# Reading the interface of a minibinder against a Pseudomonas HEPN protein

The target is a RiboL-PSP-HEPN domain-containing protein from Pseudomonas, possibly just one domain of it.

Target sequence: MMSSEEICIEALRRSDERTMLRRAERMVAISRVIEGVSYCGVDEPIAMMRDAGASYINGCFVTSMISAMSSIEHMLLLELHDRGFTTHNKKNVDSMSKGISCMRDVTTGNEALLDTLDELNKLRNAYVHPQKENFHRRRTNRAKKAGTSVDEISQQDAFCAIEAMYQVFNLTLKNLSCAEWVKFVPT

Starting 68-residue minibinder: MTRKEFVKALQEVLKEVAGPDFNDEKVQQIKDFLEEAGAEFEEDESQDWIYAKYDGLGAIIFQDGLRQ

Backbone model:
């Protein structure tokens, strides 16, 4: 009779075999949107970047989306605070929405990324808070409108969040191999 | 070693090992640096990166990017 550990090892082996191709495809997809060879900074957003990537590769798309958005929020707020932007319009810069608002006023040329972050943040809110049945940002309603599964919607959301996450890190943390330190241009 | 010195030293190691000839020996050079610096690190070949921690800093190193 196999031990509990041996039973779990065999189950993991079968899962690895069954999922390998799809996991490899997701690794390739992420590699195509990474612009740098390394990122370094305060550990919390870096650990969340690792978790977002690992979760995406493993098909845990809800976890991946939330972790990527958390990584973005942490890095954005930390960078703004390091540059002395702890308040904006007489409010503490302590949320994604306030961080985005501050970035719009103190930088130029980032409007498309910031618009994307606004939309992704609204989608994240629909992931983390219960919504009424007919709310248009619920994944079930978005999947129905698109004619696809909720899992496919979740995968798309997670990938968009990961793309945005790397773009934010390129703005706020230097790529260790080829990028200068990211600077905010004062407005 | 200060945090700033660690980042600079890591940058130099990555510049030195990067290229189309990147291989397991070059991965070991990264690991040797991290160990010598006193950084904690982990590698998962299925994720194709190294994640390191040093004095409250995190560093993630994408091996696929270094092969280019």
């Amino acid at each position: 009779m196999m031990s509990s550990e041996e039973i779990c090892i065999e189950a993991l082996r079968r899962s690895d075999e069954r999922t390998m191709l799809r996991r490899a495809e997701r690794m390739v997809a992420i590699s195509r949107v990474i612009e740098g060879v390394s990122y370094c900074g305060v550990d919390e957003p870096i650990a969340m970047m690792r978790d977002a990537g690992a979760s995406y590769i493993n098909g845990c798309f809800v976890t991946s989306m939330i972790s990527a958005m958390s990584s973005i929020e942490h890095m954005l707020l930390l960078e703004l605070h390091d540059r002395g932007f702890t308040t904006h319009n007489k409010k503490n810069v302590d949320s994604m929405s306030k961080g985005i608002s501050c970035m719009r006023d103190v930088t130029t040329g980032n409007e498309a990324l910031l618009d994307t972050l606004d939309e992704l943040n609204k989608l994240r809110n629909a992931y983390v808070h219960p919504q009424k049945e007919n709310f248009h940002r619920r994944r079930t309603n978005r999947a129905k409108k698109a004619g696809t599964s909720v899992d496919e919607i979740s995968q798309q959301d997670a990938f968009c969040a990961i793309e945005a996450m790397y773009q934010v890190f390129n703005l706020t943390l230097k790529n260790l191999s080829c990028a200068e330190w990211v600077k905010f241009v004062p407005t | 070693m200060t945090r700033k010195e660690f980042v600079k030293a890591l940058q130099e190691v990555l510049k030195e090992v990067a290229g189309p000839d990147f291989n397991d020996e070059k991965v070991q050079q990264i690991k040797d640096f991290l160990e010598e610096a006193g950084a904690e690190f982990e590698e998962d070949e299925s994720q194709d990166w190294i994640y390191a921690k040093y004095d409250g800093l995190g560093a993630i190193i994408f091996q696929d990017g270094l092969r280019q």

The site includes a target strand (Tyr39 to Val42), neighbouring helices carrying Ile34, Asp43, Ile46 and Arg50, and a loop holding Leu176. All structures and binding outcomes here are computed, and none were measured.

Each mutant is compared with the parent, the best design so far. Substituted residues are the binder's, and the residues they touch are the target's.

## 1. Leu10→Asn + Gly56→Ile + Ile61→Val + Phe62→Tyr

Helical Leu10 packs on Leu176, and the Gly56 loop backbone hydrogen-bonds to Asp43. On the binder's third strand, Ile61 grazes Ser38 and Phe62 meets Ile34.

With these substitutions, the target is predicted to be engaged far worse. No reliable pose emerges. Asparagine may suit leucine packing poorly, and isoleucine may strain the loop.

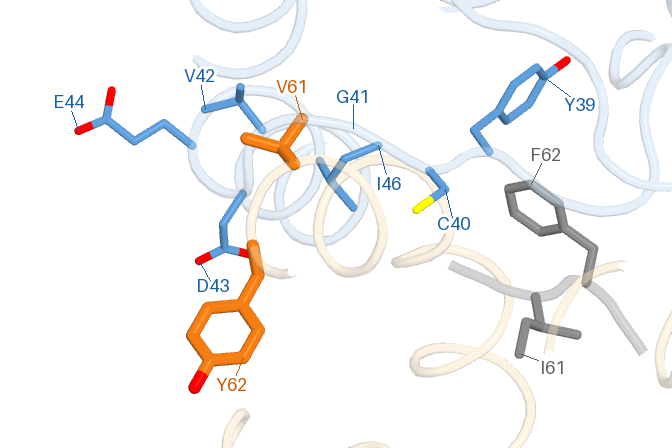
Phe62→Tyr and Ile61→Val overlaid on the parent's pose near target Tyr39 to Glu44 and Ile46, with old side chains gray, new ones orange and target residues blue. These views use one predicted model apiece and draw its polar contacts as dashes; a bond that most other predictions lack is treated as absent in the text.

## 2. Lys53→His + Gly58→His

Lys53, on the second strand, rests against Asp43, while Gly58 pairs backbones with Gly41.

The predicted effect on binding is negative. His58 keeps that pairing and reaches Asp43 and Ile46, but His53 loses contact, and binder Tyr51 and Gly56 lose their hydrogen bonds to Asp43. The added bulk may crowd that aspartate.

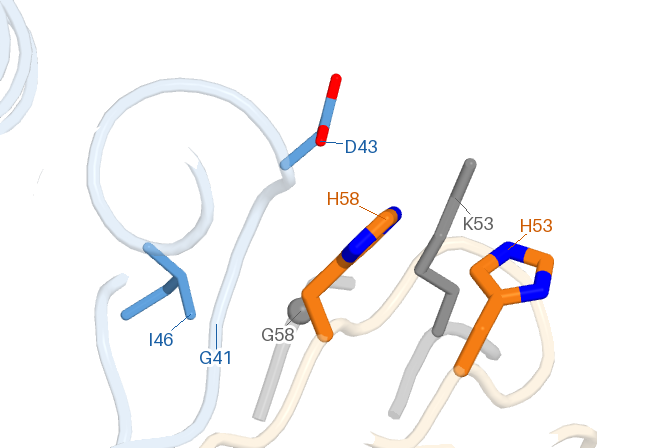
Gly58→His and Lys53→His with target Gly41, Asp43 and Ile46.

## 3. Lys53→Leu + Ile61→Asn

Lys53 lies against Asp43, and Ile61 only brushes Ser38.

This is likely a much poorer binder, with no dependable pose. Leucine removes a positive charge beside an acid, and asparagine favors strands less than isoleucine, so either could contribute.

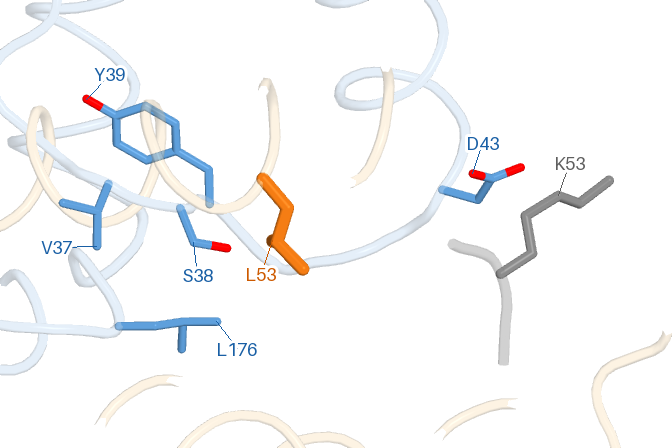
Lys53→Leu overlaid on the parent's pose, with target Val37, Ser38, Tyr39, Asp43 and Leu176.

## 4. Leu10→Ile + Ala59→Val

Leu10 touches Leu176, and Ala59, on the third strand, touches Cys40.

If these substitutions are introduced, binding is expected to weaken. Val59 still meets Cys40, but Ile10 loses the target and binder Lys53 leaves Asp43. Branching near the backbone may disturb the fit.

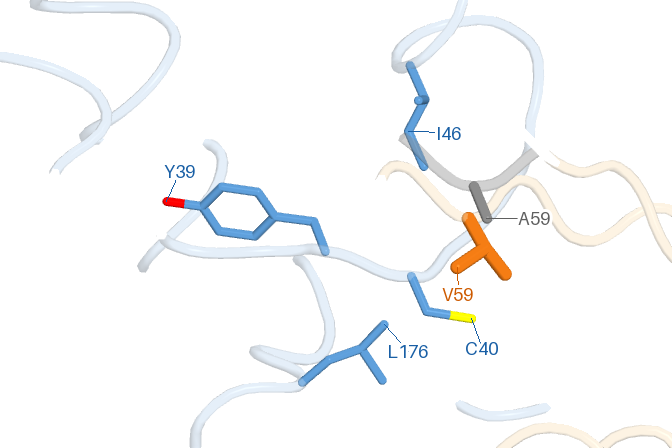
Ala59→Val with target Tyr39, Cys40, Ile46 and Leu176.

## 5. Leu14→Met + Glu42→Arg + Ile61→Val + Leu66→Ile

Leu14 packs on Leu176, and first-strand Glu42 forms a salt bridge with Arg50. Ile61 skims Ser38, and Leu66 has no lasting contact.

Next to the parent, this mutant is predicted to bind far worse and has no trustworthy pose. Repulsion between the new arginine and target Arg50 is a plausible cause.

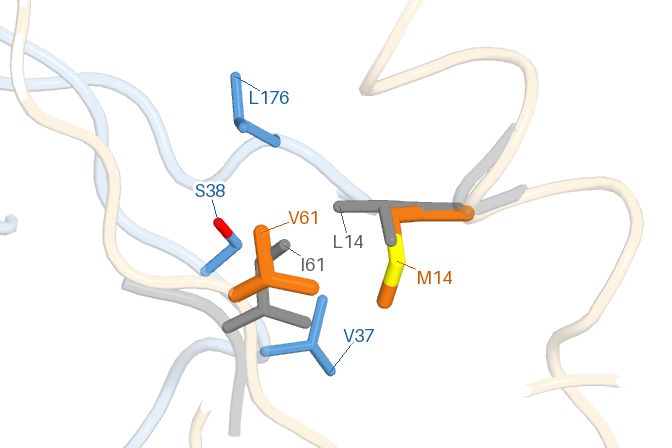
Leu14→Met and Ile61→Val overlaid on the parent's pose, with target Val37, Ser38 and Leu176.

## 6. Val7→Tyr + Gly56→His + Ala59→Trp + Phe62→Leu

Val7 touches Trp181, Gly56 bonds to Asp43, Ala59 meets Cys40, and Phe62 meets Ile34.

What follows in the model is severe impairment, with no settled pose. Large rings replace small residues and may obstruct strand pairing.

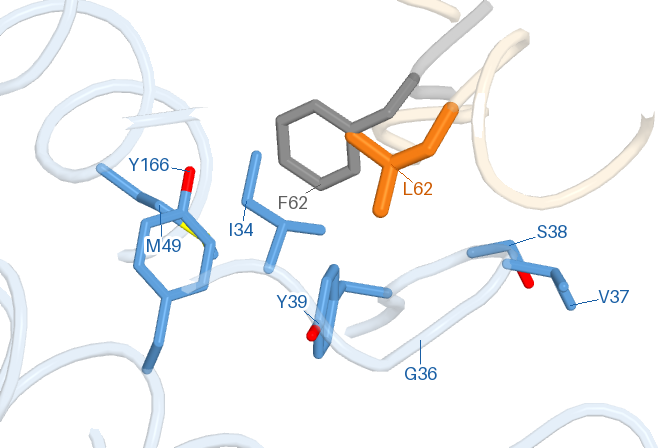
Phe62→Leu with target Ile34, Gly36 to Tyr39, Met49 and Tyr166.

## 7. Arg3→Gln + Phe62→His

Arg3, in the first helix, has no steady contact, and Phe62 leans on Ile34.

With this pair, the target is predicted to be engaged better, making this the new parent. Gln3 stays off the target. His62 packs on Ile34, Gly36 and Val37, hydrogen-bonds to the Val37 backbone, and bonds to Ser38 through its own backbone. A polar ring plausibly suits this loop, although neither substitution is tested alone.

Elsewhere, binder Val7 gains Cys40 and Lys174, while Leu10 and Ala59 loosen.

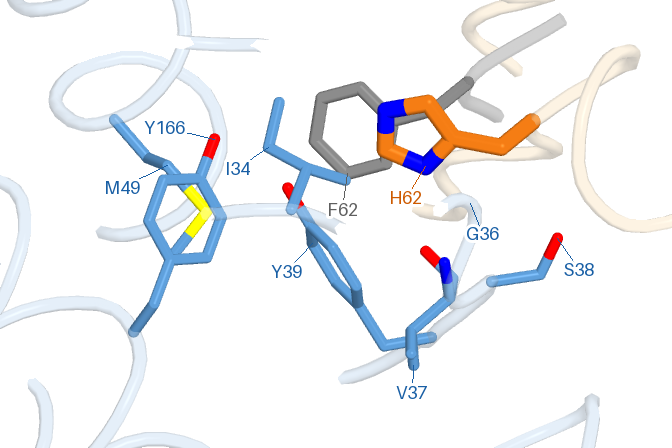
Phe62→His with target Ile34, Gly36 to Tyr39, Met49 and Tyr166.

## 8. Leu10→Val + His62→Ile

Leu10 now only grazes Leu176, while His62 holds Ile34 and the adjoining loop.

The computed effect is strongly negative. Val10 still grazes Leu176. Ile62 keeps Gly36 and the Ser38 bond but loses Ile34 and Val37, perhaps because it lacks the ring's reach and hydrogen bonding.

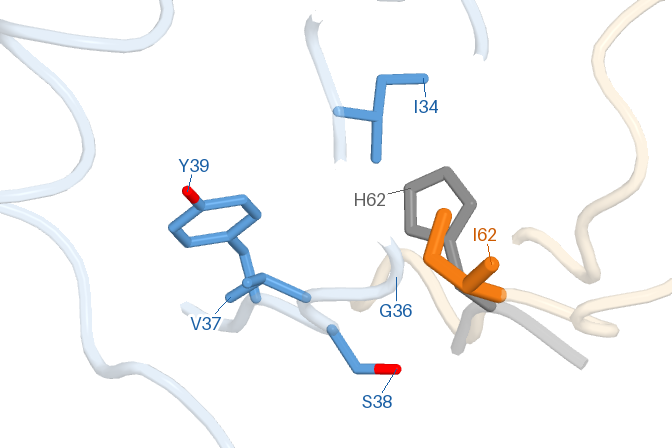
His62→Ile with target Ile34 and Gly36 to Tyr39.

## 9. Glu45→Tyr + Tyr51→Met + Lys53→Met + Ala59→Leu

Tyr51 hydrogen-bonds to Asp43 and packs on Ile46 and Arg50, and Lys53 also touches Asp43. Glu45 brushes Met27, and Ala59 brushes the target strand.

This is likely a far poorer binder, and its pose is unresolved. The methionines probably fail to replace the hydroxyl and charge beside Asp43.

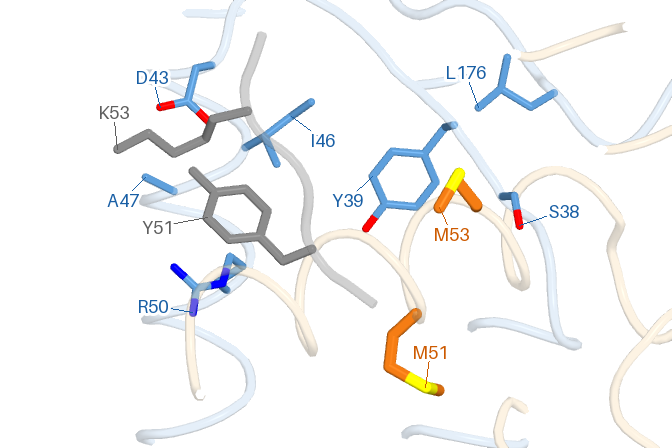
Tyr51→Met and Lys53→Met overlaid on the parent's pose, with target residues including Asp43, Ile46 and Arg50.

## 10. Lys4→Glu + Gln11→Val + Ala52→Leu + Ala59→Ile

Gln11 packs on Leu176, and Ala59 lightly touches Tyr39, Cys40 and Ile46. Lys4 and Ala52 make no regular contact.

Binding is expected to weaken sharply. Ile59 packs on Cys40, but Val11 merely skims Phe184, and binder Val7 and Leu14 lose contacts. The first helix seems to lose its seating.

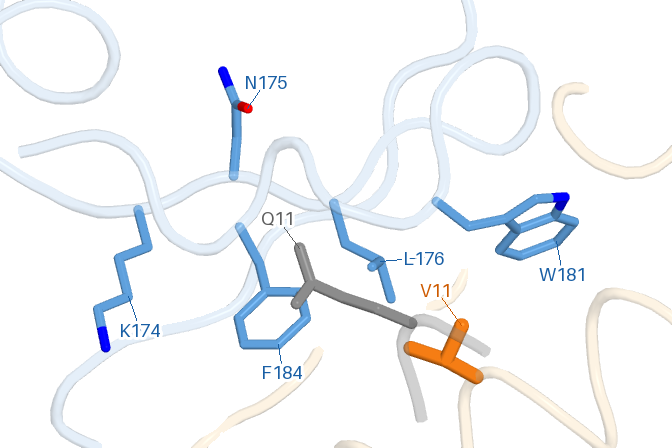
Gln11→Val with target Lys174, Asn175, Leu176, Trp181 and Phe184.

## 11. Trp49→Ile + His62→Phe + Asp64→Ser + Gly65→Ala

Trp49 rests on Arg50, and His62 holds Ile34 and the adjoining loop. In the last helix, Gly65 grazes Gly36 and Asp64 is free.

Next to the parent, this mutant is predicted to bind better, and it is carried forward. Phe62 gives up the Val37 bond but packs on Ile34, Tyr39 and Tyr166, while Ala65 covers Gly36 and Val37. Ile49 hardly reaches Arg50, but binder Gln47 gains Ala54 and a bond to the Arg50 backbone. Improved nonpolar packing may explain the gain, though the credit cannot be divided.

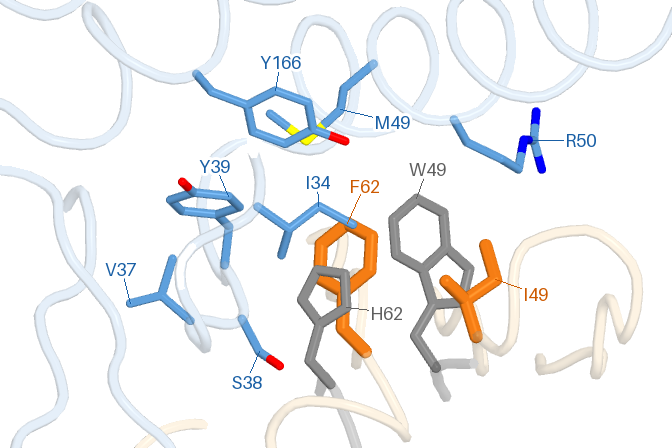
His62→Phe and Trp49→Ile with target residues including Ile34, Tyr39, Arg50 and Tyr166.

## 12. Lys15→Ser + Ala18→Thr + Glu45→Tyr

Lys15 brushes Cys178. Among the loop residues, Glu45 brushes Met27 and Ala18 has no stable contact.

What follows is a predicted enhancement, giving a new parent. Ser15 and Thr18 make no steady contact, and Tyr45 still only grazes Met27, so their own contacts explain little. Binder Asp44 gains a salt bridge with Arg50, suggesting an indirect benefit.

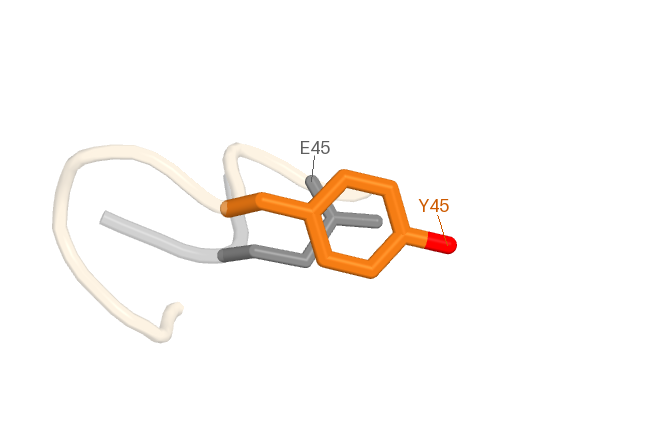
Glu45→Tyr, with no target residue close enough to draw.

## 13. Leu14→Ile + Lys53→Leu

Leu14 sits against Leu176, and Lys53 against Asp43.

With both replaced, the target is predicted to be engaged far worse, with no convincing pose. Losing the charge beside Asp43 may matter, as may beta branching in the helix.

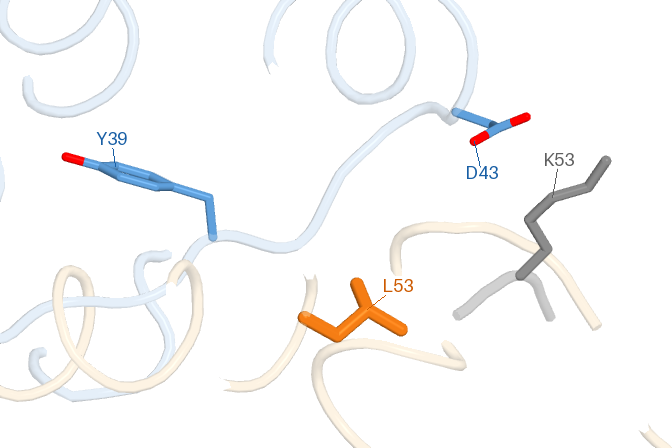
Lys53→Leu overlaid on the parent's pose, with target Tyr39 and Asp43.

## 14. Gln11→Leu + Glu42→Tyr + Ser46→Leu

Gln11 touches Leu176, Glu42 pairs with Arg50, and Ser46 skims Met27 and Ile57.

The modelled effect is strongly negative, and placement becomes uncertain. Tyrosine cannot form the salt bridge, which may be part of the cost.

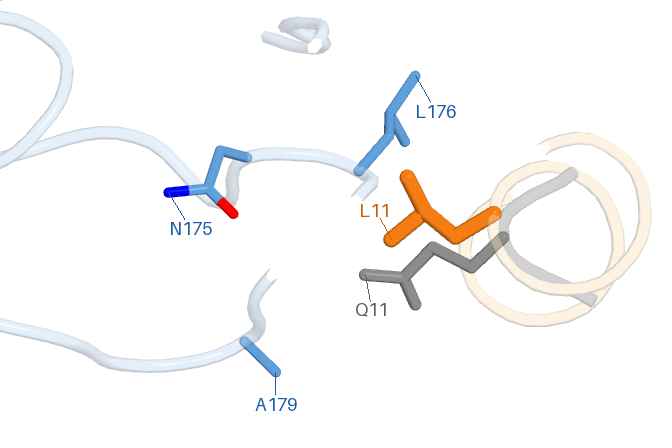
Gln11→Leu overlaid on the parent's pose, with target Asn175, Leu176 and Ala179.

## 15. Lys4→Arg + Glu42→Leu + Gln47→Glu + Ile49→Leu

Glu42 pairs with Arg50, which Ile49 grazes. Gln47 hydrogen-bonds to the Arg50 and Ala54 backbones, and Lys4 is free.

This is likely a much poorer binder. Leu42 packs on Arg50 without pairing charges, Leu49 loses contact, and Glu47 keeps only the Ala54 hydrogen bond. Weaker polar anchoring at Arg50 is the probable reason.

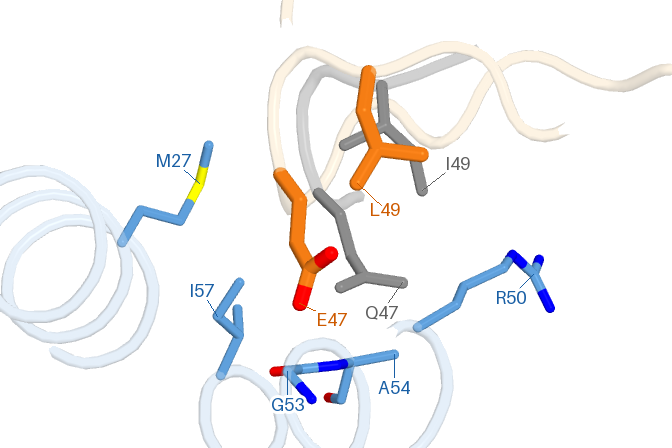
Gln47→Glu and Ile49→Leu with target Met27, Arg50, Gly53, Ala54 and Ile57.

## What this target wants

The best design is mutant 12, which also carries the substitutions of mutant 11 and Arg3→Gln. It is predicted to bind far better than the start, with a confidently modelled interface.

Final sequence: MTQKEFVKALQEVLSEVTGPDFNDEKVQQIKDFLEEAGAEFEEDYSQDIIYAKYDGLGAIIFQSALRQ

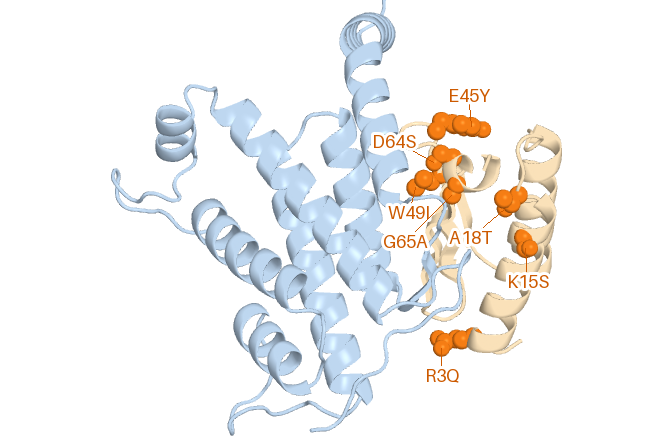
The final complex, with target pale blue, binder pale orange and side chains that differ from the start as orange spheres.

The predictions favor a binder strand that pairs backbones with the target, Gly58 to Gly41 and Ile60 to Tyr39, with small residues at binder positions 56, 58 and 59. Target Asp43 is best served by binder Tyr51, Lys53 and the Gly56 backbone, and target Arg50 by acids at 42 and 44 plus the Gln47 amide.

For packing, they favor binder Leu10, Gln11 and Leu14 against target Leu176, and Phe or His at 62 against target Ile34. Phe62 works well alongside Ala65, which covers the neighbouring target loop.

Since substitutions always came in groups, the cautions are inferences: avoid bulk at binder 56, 58 and 59, beta branching at 10, 11 and 14, and loss of the charges on Glu42 and Lys53.